# Fitting an antibody Fv to a HigA antitoxin

The site on this bacterial HigA-family addiction module antidote protein posed a problem of mixed chemistry. Aromatic and aliphatic groups lay beside glutamines, charges and glycine-containing loops, so a binder had to cover greasy surface without stranding polar groups. Every structure and binding outcome below was computed by a predictive model, not measured.

Target: MPMKNSPHPGGFVLRQCIQPLGLTITDAAAALGVTRTTLSELVNEKRGVSPEMAVRLSKVFGGSAETWLVQQAHYDLAQVQADRIKLKRLVLTERQGD

Starting Fv: VH: QVQLQESGPGLVKPSETLSLTCTVSGGSITSKGRYWGWIRQPPGKGLEWIGSIIGGKFTEYNPSLKSRVTISVDTSKNQFSLKMNSMTAADTAVYYCARGTRFQDGGQFVPFNQNIDYWGQGTLVTVSS VL: QSALTQPPSVSGAPGQRVAISCTGSSAIIGFGILIHWYQQLPRTAPKLLIYGGSNRPSGVPDRFSGSQSGTSASLVITGLQPEDEADYFCQSIDFFPETAVFGTGTKVTVL

Folding the sequences together gives this model.
Amino acid sequence: MPMKNSPHPGGFVLRQCIQPLGLTITDAAAALGVTRTTLSELVNEKRGVSPEMAVRLSKVFGGSAETWLVQQAHYDLAQVQADRIKLKRLVLTERQGD
Amino acid sequence: QVQLQESGPGLVKPSETLSLTCTVSGGSITSKGRYWGWIRQPPGKGLEWIGSIIGGKFTEYNPSLKSRVTISVDTSKNQFSLKMNSMTAADTAVYYCARGTRFQDGGQFVPFNQNIDYWGQGTLVTVSS
Amino acid sequence: QSALTQPPSVSGAPGQRVAISCTGSSAIIGFGILIHWYQQLPRTAPKLLIYGGSNRPSGVPDRFSGSQSGTSASLVITGLQPEDEADYFCQSIDFFPETAVFGTGTKVTVL
Repeated sequence: MPMKNSPHPGGFVLRQCIQPLGLTITDAAAALGVTRTTLSELVNEKRGVSPEMAVRLSKVFGGSAETWLVQQAHYDLAQVQADRIKLKRLVLTERQGD
Repeated sequence: QVQLQESGPGLVKPSETLSLTCTVSGGSITSKGRYWGWIRQPPGKGLEWIGSIIGGKFTEYNPSLKSRVTISVDTSKNQFSLKMNSMTAADTAVYYCARGTRFQDGGQFVPFNQNIDYWGQGTLVTVSS
Repeated sequence: QSALTQPPSVSGAPGQRVAISCTGSSAIIGFGILIHWYQQLPRTAPKLLIYGGSNRPSGVPDRFSGSQSGTSASLVITGLQPEDEADYFCQSIDFFPETAVFGTGTKVTVL
């Protein structure tokens, strides 16, 4: 599967938290204590899940804040084109004294 | 209390479209936080999730099957259906309809906890000339 | 599709303990993503056996227990009985693309 097709965590908030519970973006934003614009940017994948947002999602919808953050980290890593970063492992050997 | 029953043909010719229907009783297919889906099991093999519909509105599909699968609802009959195009012998399996949920005991929603709490009996679909 | 790996089979004599492992990537198991277990008796539909890592639905004997740590989960059957001979499947969600994922399945044989 192409890496660029992986869903952003904001999509999970929309499809698995907001929509199944029948909430509007306005209602969900109020529950999270954020502006409608902030939540809209998250669910439209213009903004990631920050540590503060992870706590808010955890308190309102459940799951641990750590779970929300780890899923954001997995997504962020998937966006990195690792094969375009060409580096060598340092080869460090303790030098023996004479 | 929730019961699911599959209906549809048990034999499908290669390249044709499978059409199955699941009739739900004891609950509404538009209930919040409920997933209504299809799972299949080739004879002697494991379980494969095909797709689901959430609250009668939002569909999710197994990416490997998405190009040939459609799940739809008829809310007036409290039914949801599977259509799968271009059937081959590899699609021979027992097909189950099922309900999933993200609510745990006590009614608390848990976003990372989707389990499948009701299964239909299953219907064998054979793809043969 | 992501995989949850289980041993193909385990066996034990009546009264013994068997354990079934379920392992996968951190995207589908671990860090608060919880595992469910299903029992499939011969020629029947699967039945929910353990949900949310360790919870038993009403009617499931306490000789069935679940746990998870890291990217691994375990179903343990103590006091193994002949009626426990079945296939057992673990299940999680794949956070990307948010789909249900089943383990490869384990046949439990009672000797």

Numbering is sequential along each chain rather than by an antibody scheme. Binder residues carry VH or VL, and all others belong to the target. Each mutant was built on the incumbent, the best design so far, and compared with it. Edits came in groups, so explanations are inferences.

## The Q16–L21 stretch and its surroundings

VH R102D and F109Y with VL F31N and G32L scored below the starting design. No reliable complex emerged to explain why. Originally, VH R102 hydrogen-bonded to Q16, VH F109 covered C17 and L21, and VL F31 lay against V70.

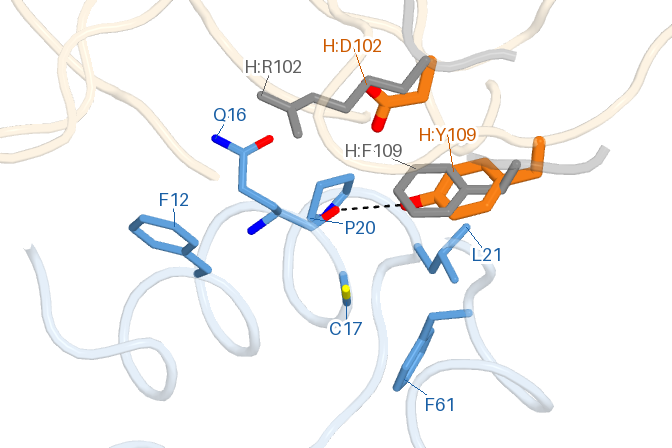
VH F109Y and R102D near Q16, C17 and L21, with old side chains gray, new ones orange and target residues blue. The close-ups each come from a single predicted structure, whose polar contacts are dashed; the text goes by what most predictions agree on, which may be fewer bonds.

With VH F58Y, VH F109Y and VL F95T, the modelled interface improved, making this the incumbent. In CDR-H3, VH Y109 gave up C17 but kept L21 and hydrogen-bonded to the Q16 backbone, plausibly a good use of a ring with a polar tip. VH Y58 still rested on Q19, while VL T95 kept F12 and released Q71.

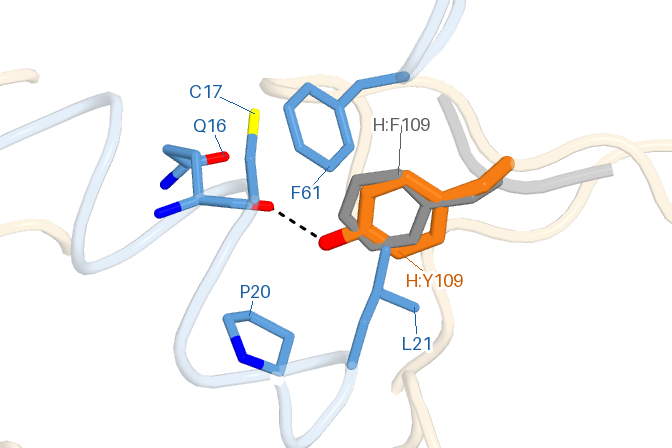
VH F109Y among Q16, C17 and L21.

The predicted effect of VH G33A, VH Y58S and VL F31N was negative. VH A33 preserved the backbone hydrogen bond to P20, but VH S58 hardly reached Q19 and VL N31 lost V70. Removing both rings probably left too much surface uncovered.

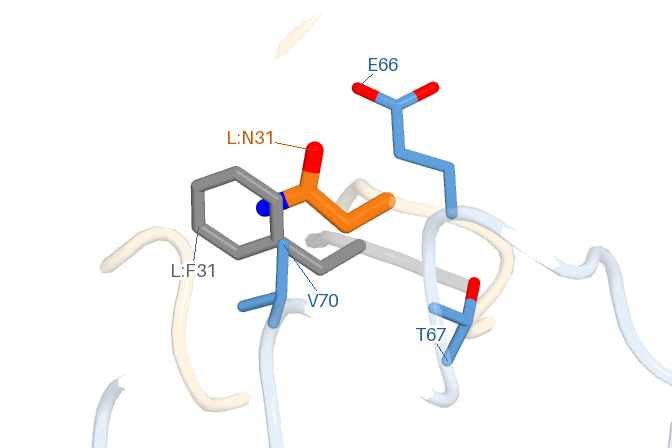
VL F31N beside T67 and V70.

Reverting VH Y58F, VH Y109F and VL T95F, together with VL L34Q, was predicted to be harmful. VL position 34 made no lasting contact either way. The restored phenylalanines recovered C17 and Q71, but the Q16 backbone bond vanished, suggesting that it was worth more than the extra packing.

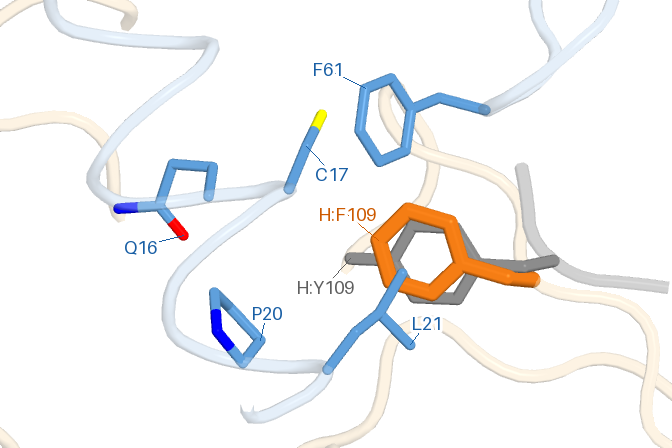
VH Y109F beside Q16, C17 and L21.

VH K32L, VH V110N and VL F96V scored far above the incumbent and replaced it. In CDR-H1, VH L32 met L21 as the lysine had, but without bringing a charge to a greasy partner. VH N110 only skimmed F61–G63, and VL V96 shifted from N5 to S6 while keeping P7. VH E60 also gained a hydrogen bond to Q16.

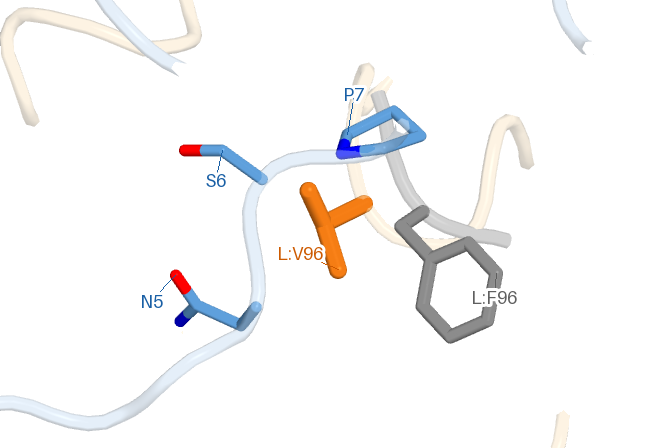
VL F96V beside N5, S6 and P7.

## The F12–W68 patch and the P20–L21 edge

The modelled interface deteriorated sharply with VH G33K, Y58R and F112I, and the complex could not be placed reliably. VH F112 had spanned F12, G63, T67, W68 and Q71, a reach isoleucine would struggle to match, though either new positive charge could also have contributed.

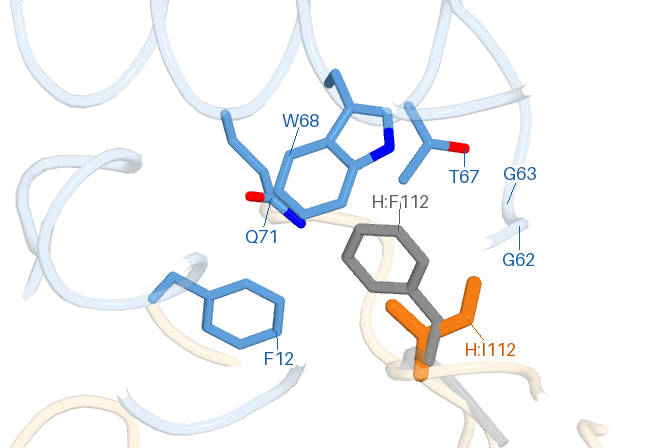
VH F112I near F12, T67 and W68.

VH I54S, Y58L and Y109P had a strongly negative predicted effect. In CDR-H2, VH L58 found R15, Q19 and P20, but VH S54 nearly lost P20. VH P109, lacking both reach and a hydroxyl, abandoned Q16 and L21.

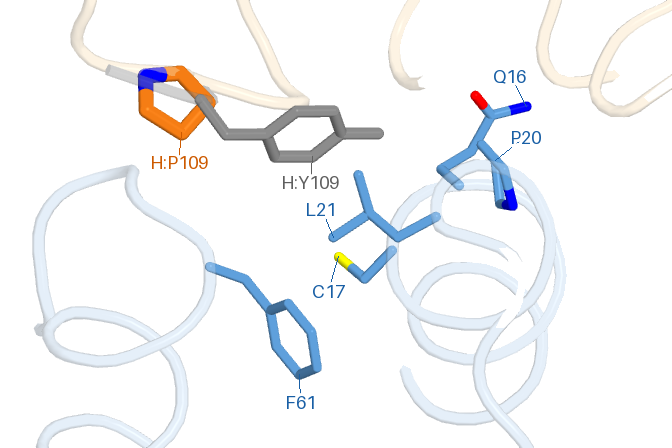
VH Y109P near Q16 and L21.

VH L32D and F103L with VL S26P scored below the incumbent. VH D32 left L21, as might be expected of a carboxylate facing hydrocarbon, and the neighbouring bond from VH G33 to P20 disappeared. VH L103 lost a faint touch on L21, while VL position 26 still just grazed H74.

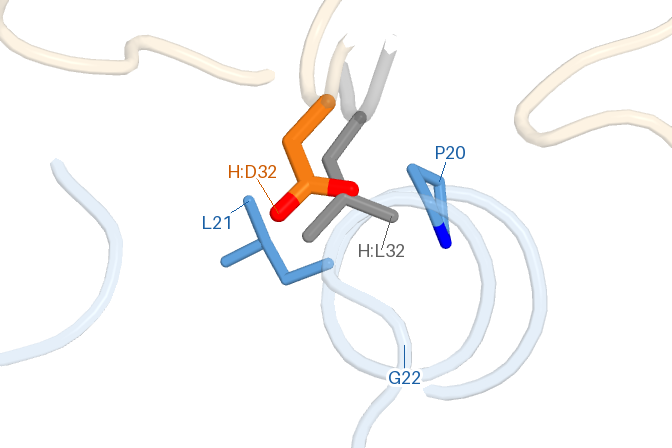
VH L32D beside P20 and L21.

VH E60R, Y109R and N110G were predicted to be very harmful. VH R60 traded the Q16 hydrogen bond for a position beside R15, where like charges probably repelled. VH R109 made a backbone bond to G63 but deserted Q16 and L21. VH G110 remained marginal.

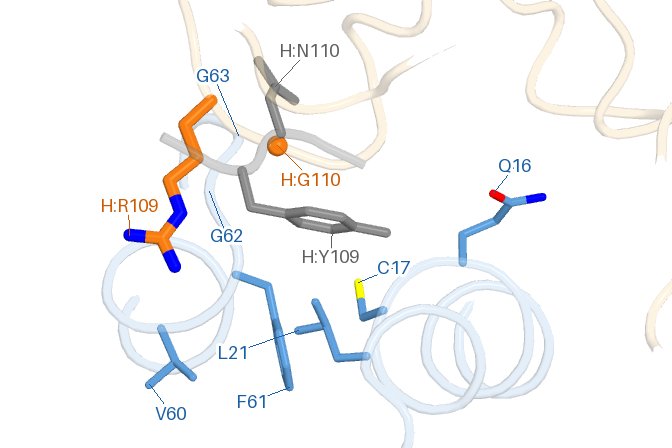
VH Y109R and N110G near Q16, L21 and G63.

## The T67–H74 helix and the target's N-terminus

Combining VH G33L and I54L with VL G32L made the modelled interface deteriorate markedly. VL L32 gained T67, V70 and Q71, and VH L54 held P20. However, VH L33 lost the backbone bond to P20 and VH L32 slipped off L21, suggesting little room for bulk at VH position 33.

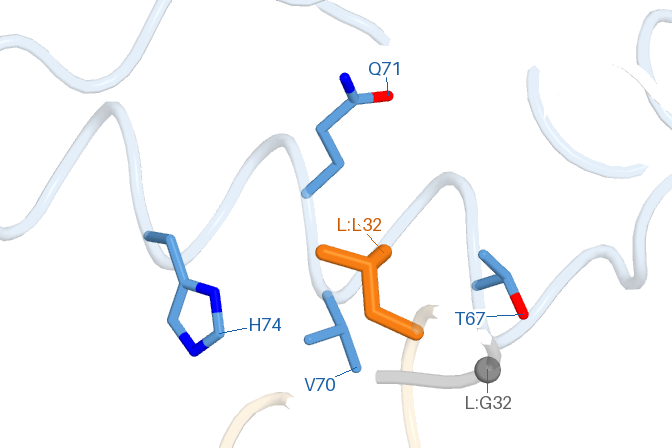
VL G32L against T67, V70 and Q71.

For VH D105P with VL G30I, L34G and T95V, the predicted effect was positive, and these edits were carried forward. In CDR-L1, VL I30 reached M3, Q71 and H74, where glycine had made no lasting contact. In CDR-L3, VL V95 settled against M3 and P7, apparently suiting these nonpolar partners better than threonine. The other edited positions stayed off the target, although VH Y35 and R102 gained contacts with Q16.

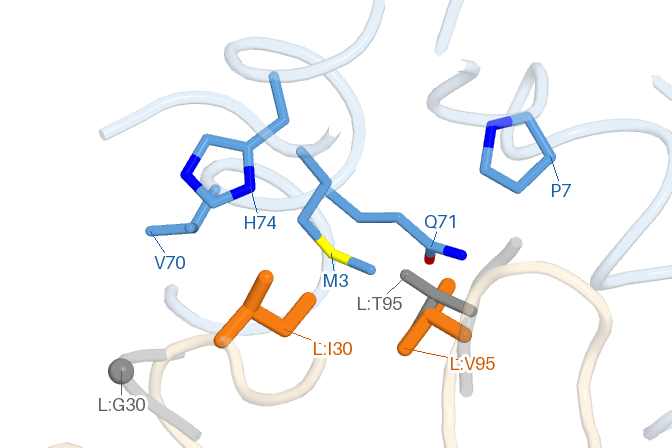
VL T95V and G30I near M3, P7 and H74.

VH E60L and Q104T with VL F31P scored below the new incumbent. VH L60 could not hydrogen-bond to Q16, and VH Y35 lost its bond there too. VL P31 exchanged V70 packing for a backbone bond to T67, while VH T104 stayed clear. A bond from VH Q114 to Q16 apparently did not compensate.

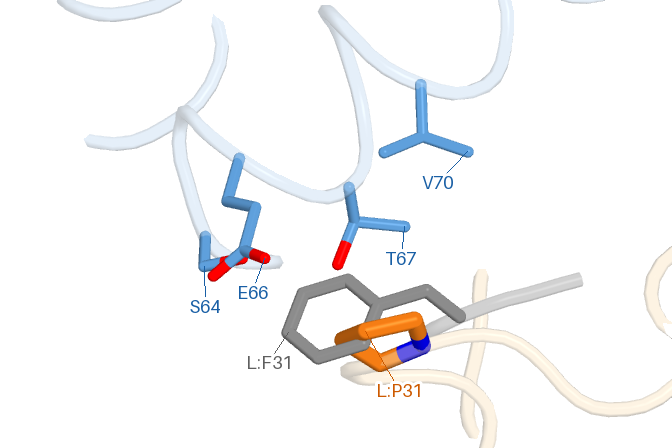
VL F31P beside T67 and V70.

The modelled interface deteriorated badly under VH Y109D with VL I30R, G32R and D94R. VL R32 formed a salt bridge with E66, but VL R30 surrendered M3, Q71 and H74, and VH D109 left Q16 and L21. VL R94 found no partner. The new ion pair seemed a poor trade for the lost packing.

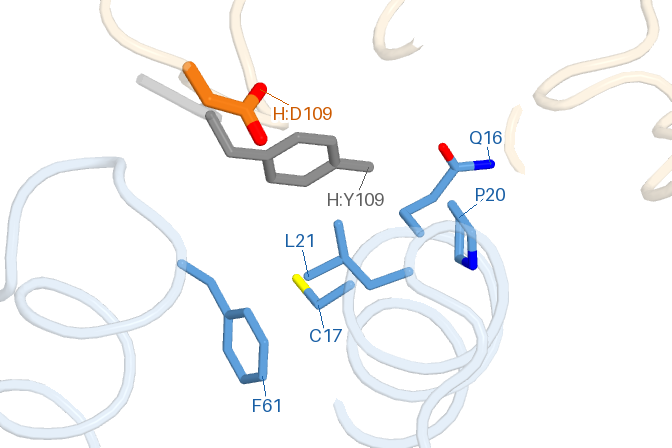
VH Y109D near Q16 and L21.

## CDR-H3 and the flanking loops

VH G33L and P111F with VL V95M scored far below the incumbent, yielding no trustworthy complex. VH P111 had nestled among F12, Q16, C17, G62 and W68, where phenylalanine may have been too large. Leucine at VH position 33 was an equally plausible cause.

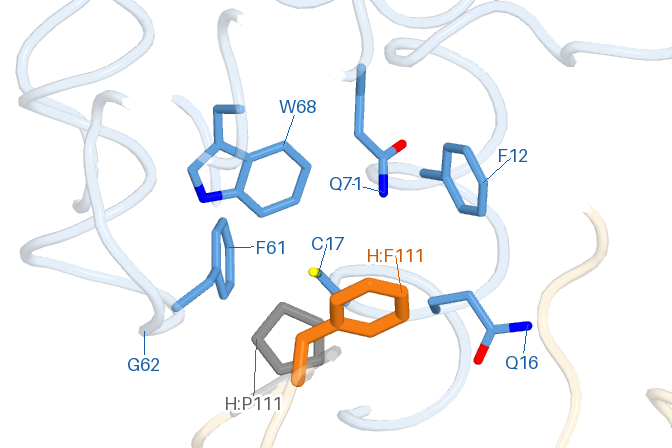
VH P111F among F12, C17 and W68.

The predicted effect of VH N110F, VH F112Y and VL F31K was strongly negative. VH F110 covered G62 and G63, and VH Y112 hydrogen-bonded to Q71, but VH P111 lost F12 and W68. The added bulk may have displaced the loop. VL K31 also let go of V70.

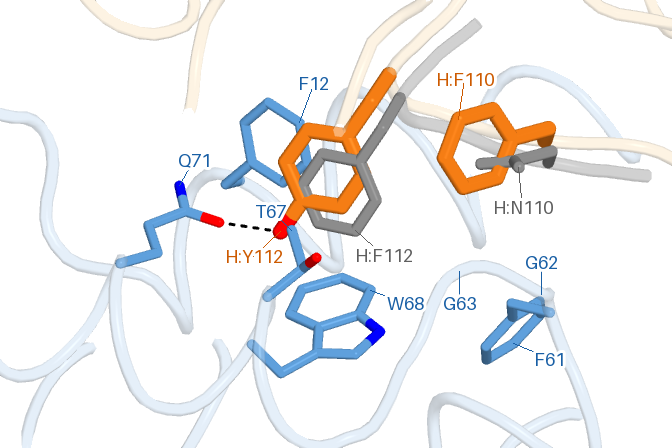
VH F112Y and N110F near G63, W68 and Q71.

VH T30S, I54V and G106N were predicted to be helpful and became part of the incumbent. VH V54 retained P20 with a smaller nonpolar side chain, the other edited positions had no lasting contact, and VL F31 lost V70. The contacts did not explain the gain.

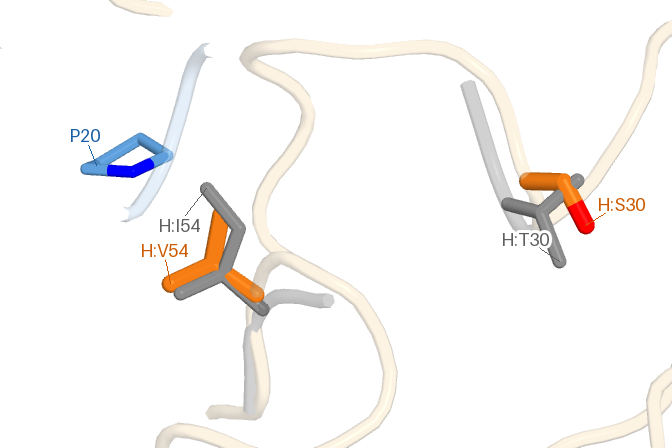
VH I54V beside P20.

With VH R102S, VH Y109L and VL F31S, the modelled interface deteriorated. VH S102 no longer reached Q16, and VH L109 moved to F61, giving up L21 and the Q16 backbone bond. VL S31 lost the ring's contact with E66. Shorter side chains seemed unable to span these gaps.

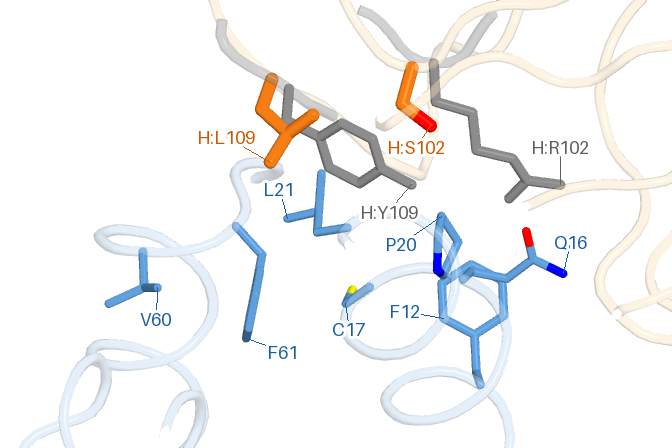
VH Y109L and R102S near Q16, L21 and F61.

VH Y109I and P111I with VL I30W were predicted to be severely harmful. VH I111 kept F12, C17 and W68 and added a backbone bond to F61. VH I109 held L21 but not Q16, which also lost contacts from VH Y35 and R102, and VL W30 left H74. Extra packing apparently could not replace the polar contacts.

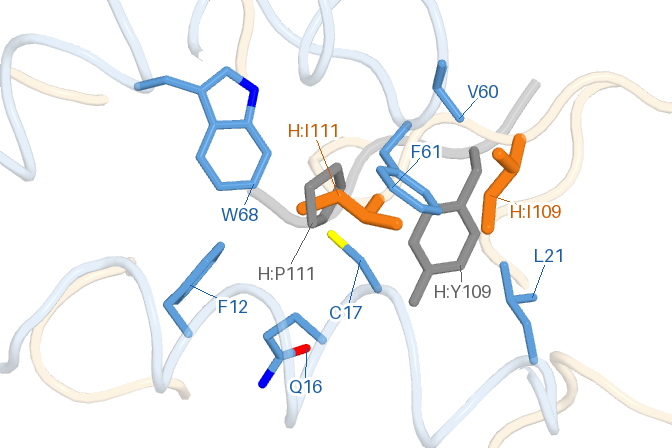
VH P111I and Y109I near F12, Q16 and F61.

## The whole interface

The best design was the incumbent formed by adding VH T30S, I54V and G106N. Its modelled interface was confident and scored far above the start. It also carried VH K32L, F58Y, D105P, F109Y and V110N, and VL G30I, L34G, F95V and F96V.

Final Fv: VH: QVQLQESGPGLVKPSETLSLTCTVSGGSISSLGRYWGWIRQPPGKGLEWIGSIVGGKYTEYNPSLKSRVTISVDTSKNQFSLKMNSMTAADTAVYYCARGTRFQPNGQYNPFNQNIDYWGQGTLVTVSS VL: QSALTQPPSVSGAPGQRVAISCTGSSAIIIFGIGIHWYQQLPRTAPKLLIYGGSNRPSGVPDRFSGSQSGTSASLVITGLQPEDEADYFCQSIDVVPETAVFGTGTKVTVL

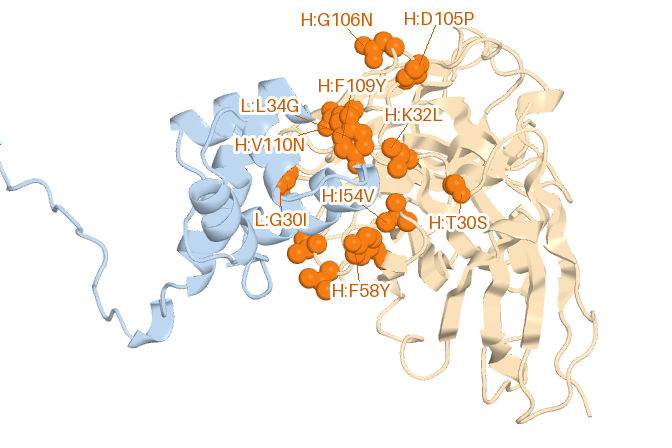
The final complex, with the target pale blue, the binder pale orange and side chains that differ from the start as orange spheres.

The predictions favored surrounding Q16 with hydrogen-bonding partners: VH Y35, E60 and R102, VL E98, and VH Y109, which bridged the Q16 backbone and L21. Near R15 they favored acidic side chains, with VL E98 forming a salt bridge.

For packing, they favored VH P111 and F112 on the F12–W68 patch, leucine at VH 32 against L21, a compact aliphatic residue at VH 54 against P20, and tyrosine at VH 58 over Q19. On the light chain, they preferred VL I30 by H74, VL F31 along the E66–V70 stretch and VL V95 by P7.

Although no edit was tested alone, the predictions argued against replacing VH G33, adding bulk at VH 110–112, putting positive charge beside R15, or sending charged side chains toward L21. New contacts seldom paid in the model when they came at the cost of the hold on Q16 and L21.